# Tuning a nanobody against a Mycobacteriaceae thioesterase

The chemical problem at this site is that greasy and polar groups sit side by side. The target, a thioesterase from Mycobacteriaceae, offers a strand with backbone groups available for hydrogen bonding, next to a helix that mixes hydrophobic and charged side chains. A binder has to cover the nonpolar surface without stranding the polar groups. All structures and binding outcomes here were predicted from modelled complexes, not measured.

Target sequence: MSGYWKAVEVAIPVNMHPVHINSFVTAEIHMLARRAGETVADVRIGAPREPRGDFIAWSASYLPARQMIPA

Starting nanobody: QVQLQESGGGLVQAGGSLRLSCAVSGSTFEEYTMGWYRQAPGKQREFVASILISGFTTYRDSVKGRFTISRDNAKNTVYLQMNSLKPEDTAVYYCNALRSIRPAGGPAGEYWGQGTQVTVSS

Modelled complex:
């Protein structure tokens, strides 16, 4: 078990074309990490999970790189 | 505890415009995918538009080109600009907040506003 990877689920519209899943999940993770003051070294996209209305949860994990600290 | 408050509804003539707002309090707005839904009398609630935390937007086909969803993270507010309104757009419009990312196995976070009436007269 890697202590570096964080496991998450990302809500993505159910009608999104499959070719976009990687980029959209990745973009959502980068935005969350940026809010927490982190950069992202890597993202691993998993499988879709249960739908919730017009969104479906995609399993994913990300590897934080370095916490960005304001000067 | 997330709370959503819609505003901006009203009566407007066909071809007109309205801008709906939804102010969010009680949590970190930037963690939520925001959406607009609507429900006309006797019909099921239907999806209108959504905007992800990354800024990606999606729309119901019947409103594409006429409606624009946007968000202002500084004001914790999501907007729906509705142009070229038609009588078919008459409905109660609801703001929705859905947690975009959660820890695996964590609780879902979905919240709804109380709705704002939009009436489009011919």
């Amino acid at each position: 078990m890697s202590g570096y990877w964080k496991a998450v689920e990302v809500a993505i519209p159910v009608n999104m074309h499959p070719v976009h899943i990687n980029s959209f999940v990745t973009a959502e993770i980068h935005m969350l990490a940026r809010r927490a003051g982190e950069t992202v070294a890597d993202v691993r996209i998993g499988a879709p999970r249960e739908p919730r209305g017009d969104f479906i949860a995609w399993s994913a994990s990300y590897l934080p790189a370095r916490q960005m600290i304001p000067a | 505890q997330v709370q959503l408050q819609e505003s901006g509804g009203g009566l407007v003539q066909a071809g007109g415009s309205l801008r709906l707002s939804c102010a969010v309090s009680g949590s970190t707005f930037e963690e939520y995918t925001m959406g607009w839904y609507r429900q006309a009398p006797g019909k099921q609630r239907e999806f209108v538009a959504s905007i992800l935390i990354s800024g990606f937007t999606t729309y119901r086909d019947s409103v594409k080109g006429r409606f624009t969803i946007s968000r202002d993270n500084a004001k914790n507010t999501v907007y729906l600009q509705m142009n070229s309104l038609k009588p078919e757009d008459t409905a109660v419009y609801y703001c929705n907040a859905l947690r975009s990312i959660r820890p695996a196995g964590g609780p879902a976070g979905e919240y709804w506003g109380q709705g704002t009436q939009v009436t489009v007269s011919s």

Numbering runs sequentially along each chain, with no antibody scheme. In the starting model, the binder's CDR3 ran along target strand residues A7 to A11, while CDR2 lay against the helix around target E28. Each mutant was built on, and compared with, the incumbent, meaning the best design up to that point.

## 1. I101V

Binder I101, in CDR3, sat between the target's strand (V8, V10) and helix (E28, I29, L32). In terms of predicted binding, I101V made the binder far superior to the starting design, and this mutant became the incumbent.

Valine kept the same neighbors, and binder E31 gained packing on target L32. The contacts alone hardly explain so large a gain. Possibly the space is tight, and shedding a methyl group let the loop settle while keeping a β-branched hydrophobe.

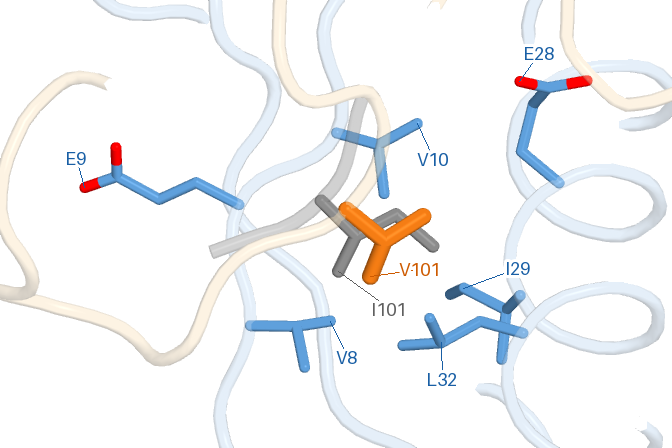
I101V, with the old side chain in gray, the new one in orange, and target V8, V10, E28, I29 and L32 in blue. Throughout, dashed lines are the polar contacts of just the one model drawn; only those that persist from model to model count as bonds in the text.

## 2. S54N

Binder S54, in CDR2, packed on target A27 and hydrogen-bonded to target E28 through both backbone and side chain. Introducing S54N was predicted to lower binding, so serine stayed.

Asparagine touched only target F24. The bonds to E28 disappeared, as did the backbone bond from neighboring binder I53. A short hydroxyl suits a nearby carboxylate, and the bulkier amide probably displaced the loop from it.

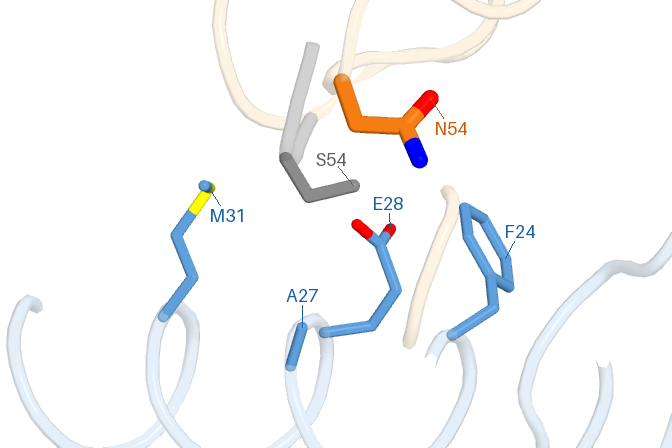
S54N near target F24, A27, E28 and M31.

## 3. I53T, S54Y and G105T

Binder I53 packed on target E28 and M31 and gave E28 a backbone hydrogen bond. S54 also held E28, while G105 in CDR3 only grazed target E9. Modelled binding after these edits deteriorated, and none was kept.

T53 hydrogen-bonded to E28 but left M31. Y54 spread over target F24, A27, E28 and M31 without serine's hydrogen bonds, and T105 found no lasting partner. Broader packing may be a poor trade for that polar network, though no single edit can be blamed.

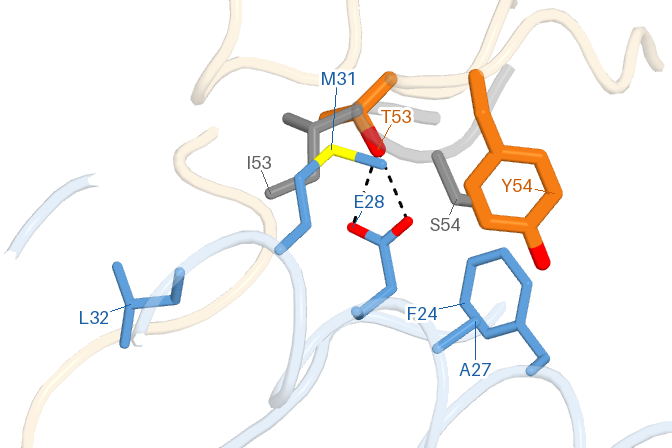
S54Y and I53T against target F24, A27, E28, M31 and L32.

## 4. L52Y

Binder L52, in CDR2, bridged target P13 and E28. L52Y came out as probably indistinguishable from the incumbent in predicted binding, and leucine was retained.

Tyrosine kept those contacts and added target F24. However, binder I53 lost its backbone bond to E28, and binder L98 lost contact with target A11. The ring apparently fitted at a cost that cancelled its benefit.

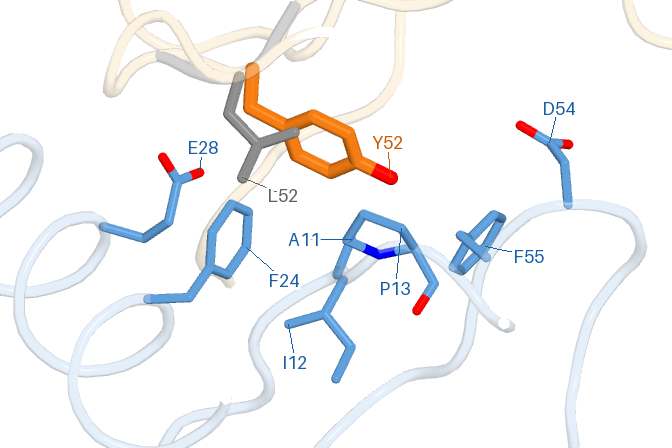
L52Y with target A11, P13, F24, E28 and F55.

## 5. L98M

Binder L98, in CDR3, rested on target strand residues A11 and F55. L98M presumably made the binder superior to the incumbent in computed binding, and it was carried forward.

Methionine touched the same residues, and binder T58 picked up target M16. A flexible, unbranched chain may have adapted well to this nonpolar patch, but the contacts offer little explanation.

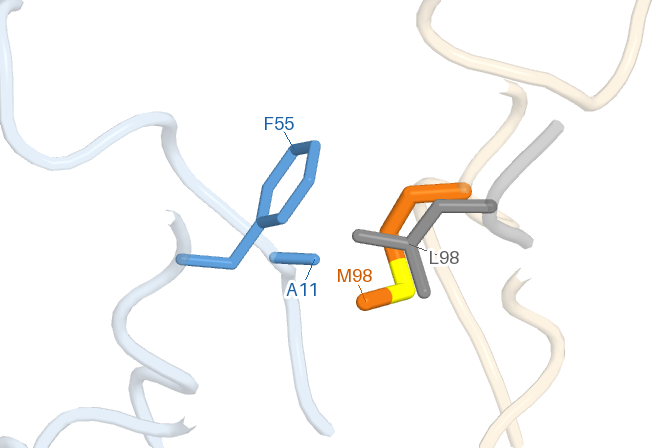
L98M beside target A11 and F55.

## 6. T58S

In the incumbent, binder T58 in CDR2 hydrogen-bonded to the backbone of target N15 and packed on M16. Introducing T58S was expected to weaken binding, and threonine stayed.

Serine gave up those contacts and touched target P13 instead. Threonine's methyl group probably supplied packing and helped orient the hydroxyl, so even this conservative edit had a price.

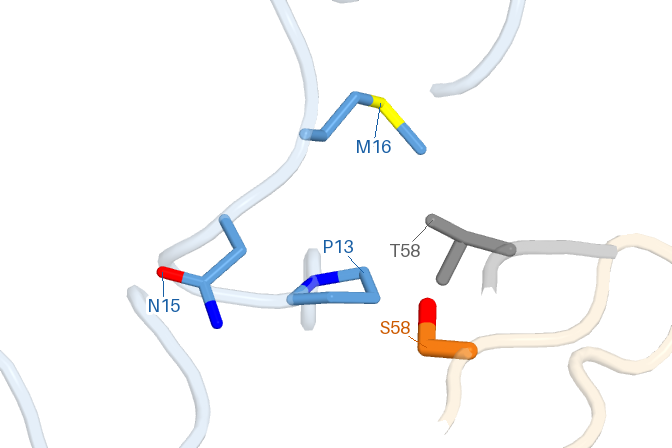
T58S near target P13, N15 and M16.

## 7. S50L, T57V and G105F

Binder S50, in CDR2, packed on target P13. T57 and G105 merely brushed target M16 and E9, respectively. Predicted binding deteriorated sharply with this set, which was discarded.

The mutant could not be placed reliably on the target, so there were no new contacts to interpret. Leucine might have crowded P13, or phenylalanine might have disturbed CDR3, but the effects cannot be separated.

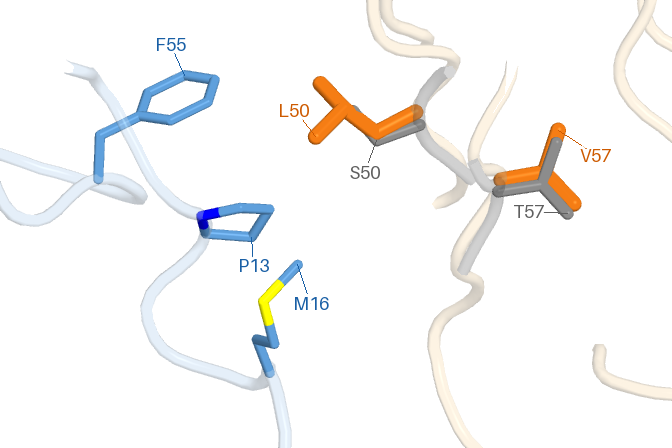
S50L and T57V with target P13, M16 and F55.

## 8. L52M, T57V and V101D

Binder L52 now touched target P13, M16 and E28, with T57 at the fringe of M16. V101 nestled among target V8, V10, E28 and L32. The prediction flagged this mutant as probably far looser than the incumbent, which stood.

No dependable binding geometry emerged. V101D is the chemical suspect, since it would put a carboxylate among hydrophobes and beside acidic E28. It was never tested alone, though, and T57V had also appeared in the previous mutant.

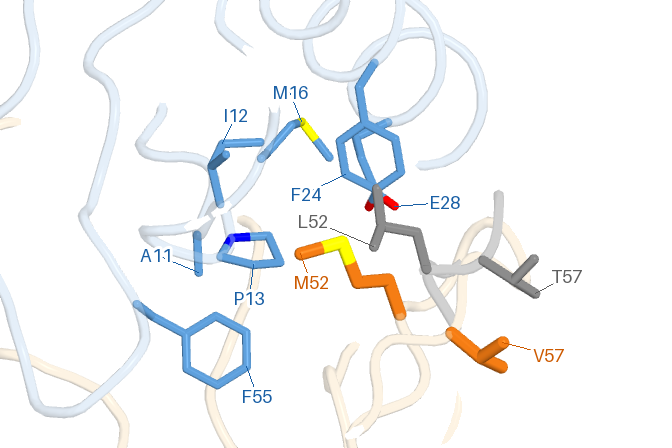
L52M and T57V near target P13, M16, F24 and E28.

## 9. T28D, L52P and F56R

Binder T28, in CDR1, had no steady partner. L52 lay on target P13, M16 and E28, and F56 in CDR2 packed on target F24 and A27. In terms of modelled binding, these edits made the binder inferior to the incumbent, and they were dropped.

Binder D28 stayed unengaged, P52 touched target F24 and E28, and R56 packed on target S23 and F24 and hydrogen-bonded to S23. Binder E30 also gained a salt bridge to target R35. These polar gains perhaps could not offset lost coverage of P13 and M16, or a proline's constraint on the backbone.

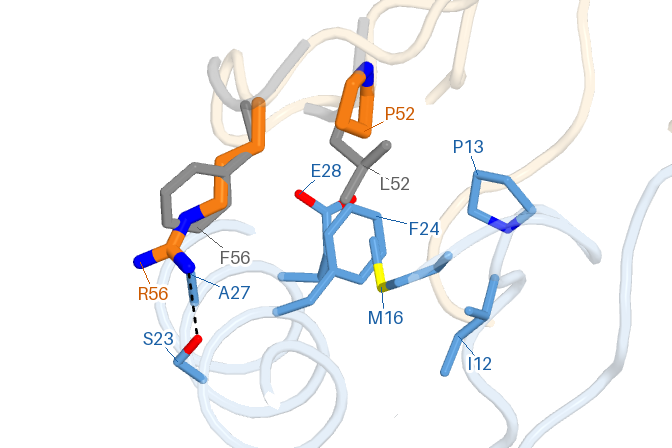
L52P and F56R with target P13, M16, S23, F24, A27 and E28.

## 10. F56K, S100L and V101L

Binder S100, in CDR3, paired backbone to backbone with target A11 and hydrogen-bonded to target E28. V101 filled the space between strand and helix, and F56 covered target F24 and A27. Introducing these edits was predicted to lower binding greatly, and all were rejected.

The modelled complex was too uncertain to read. Adjacent leucines could have overfilled the space beside the strand, consistent with valine outperforming isoleucine, but lysine may have contributed too.

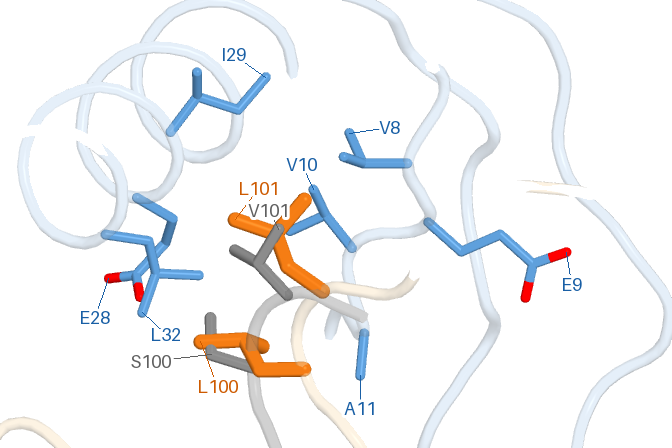
V101L and S100L beside target V8, V10, A11, E28 and L32.

## 11. F56N

Here binder F56, the ring on target F24 and A27, was edited alone. Computed binding after F56N remained comparable, and the incumbent kept its place.

Asparagine held on to F24 but not A27, while binder L52 also came into contact with F24. An aromatic ring therefore seemed dispensable here, perhaps because the neighboring leucine compensated.

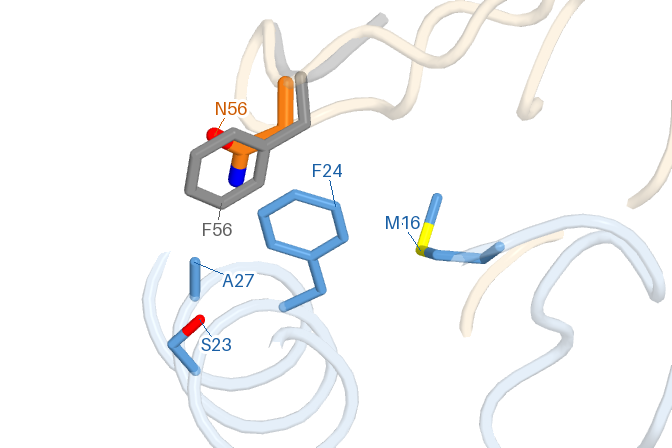
F56N near target M16, S23, F24 and A27.

## 12. F56D

The same binder ring, packed on target F24 and A27, next became aspartate. F56D was flagged as probably looser than the incumbent in the model, and was not adopted.

The contacts matched those of asparagine, including binder L52 reaching F24. With shape so similar, charge is the likely difference: a carboxylate costs more to desolvate against a phenyl ring than a neutral amide does.

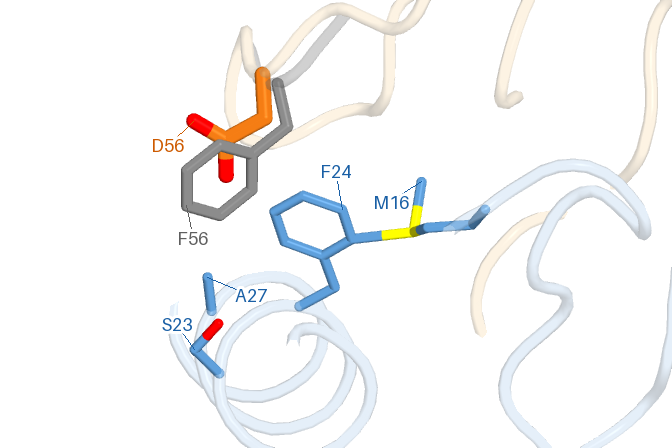
F56D near target M16, S23, F24 and A27.

## 13. S54N

This edit was now made in the background carrying M98, where binder S54 still packed on target A27 and bonded to E28. In predicted binding, S54N left the binder far inferior to the incumbent, so serine remained.

Asparagine again touched only target F24. Binder L52 lost E28, and binder E30 and E31 lost their packing on target R35 and L32, respectively. The repeat suggests that serine helps position the binder along the whole helix.

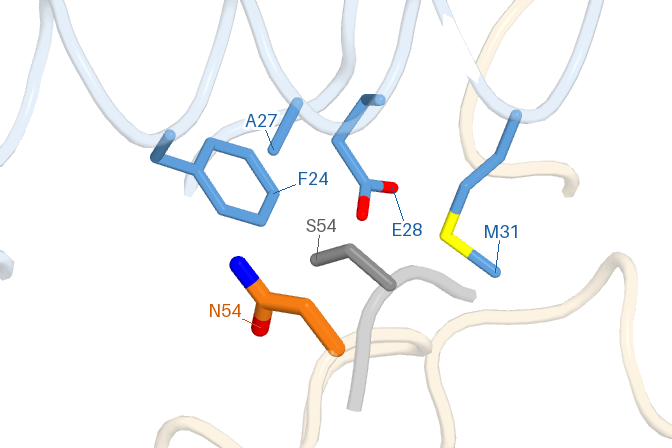
S54N with target F24, A27, E28 and M31.

## 14. S50M

Binder S50 made its modest contact with target P13. Introducing S50M was expected to reduce binding, and the edit was left behind.

Methionine reached target F55 as well as P13, but binder L52 and T58 lost target M16, and binder F47 lost target N15. The long side chain may have acted as a wedge, shifting its neighbors. That would also fit the earlier mutant containing S50L.

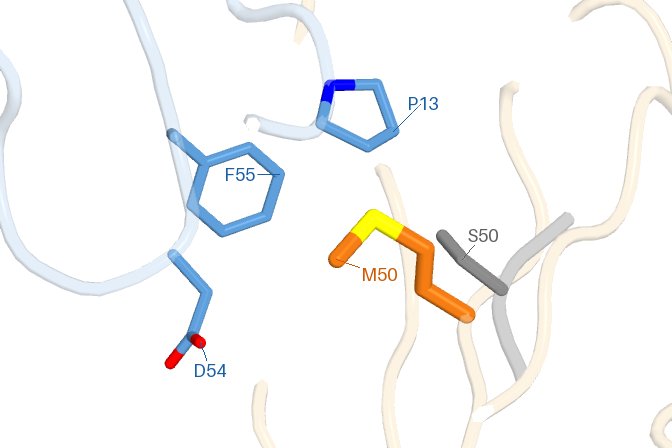
S50M beside target P13, D54 and F55.

## 15. M98Y

Binder M98 lay across target A11 and F55. Predicted binding after M98Y deteriorated, and methionine was kept.

Tyrosine touched the same residues, so the contacts do not account for the loss. A rigid ring with a polar tip may suit this patch less well than an aliphatic chain does.

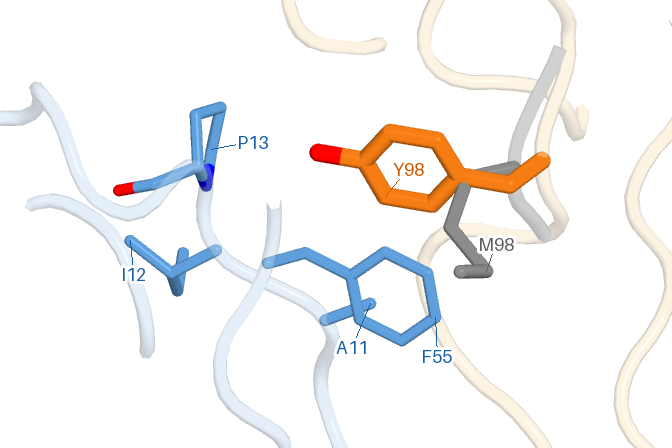
M98Y with target A11, I12, P13 and F55.

## 16. M98L, S100A and G106A

Binder M98 packed on target A11 and F55, S100 bonded to the A11 backbone and to target E28, and G106 in CDR3 had no stable contact. The prediction flagged this combination as probably tighter than the incumbent, and it took over.

L98 kept the same partners. A100 preserved the backbone pairing but gave up the bond to E28, and A106 remained off the target. Binder F47 shifted from target N15 to D54, and T58 from target M16 to P13. The alanines may have steadied CDR3 or eased burial at position 100. Since methionine had earlier beaten leucine, the reversion need not have helped, and no edit can take sole credit.

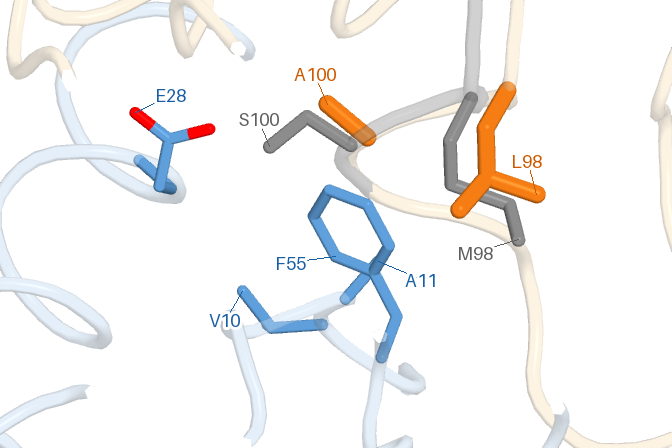
S100A and M98L with target V10, A11, E28 and F55.

## What this target wants from a binder

The best design overall carried I101V, S100A and G106A. It was predicted to bind far better than the start, with moderate confidence in the modelled interface.

Final nanobody: QVQLQESGGGLVQAGGSLRLSCAVSGSTFEEYTMGWYRQAPGKQREFVASILISGFTTYRDSVKGRFTISRDNAKNTVYLQMNSLKPEDTAVYYCNALRAVRPAGAPAGEYWGQGTQVTVSS

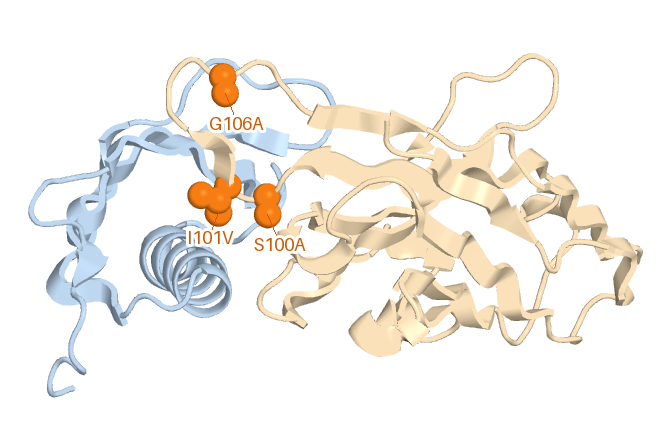
The final complex, with the target in pale blue, the binder in pale orange, and side chains that differ from the start as orange spheres.

The predictions favor a CDR3 that follows the target's strand, with the backbones of binder A100, R102 and A104 bonded to target A11, E9 and A7, and R102 forming a salt bridge to E9. They favor a compact valine at binder 101, a small residue at 100, and leucine or methionine over tyrosine at 98.

In CDR2, they favor I53 and especially S54 holding target E28, a small side chain at binder 50, and threonine at 58. Binder 52 accepted leucine or tyrosine, and 56 accepted phenylalanine or asparagine. Around this core, binder Y37 and F47 met target D54, T33 met target F55, and E30 and E31 met the helix at R35 and L32.

The predictions argue against bulk at binder 50 or 54 and against aspartate at 56. Charge at 101 and leucines at 100 and 101 also look risky, though they appeared only alongside other edits. Overall, the models favor close fit and intact hydrogen bonding to the strand and from CDR2 over larger side chains that simply touch more surface.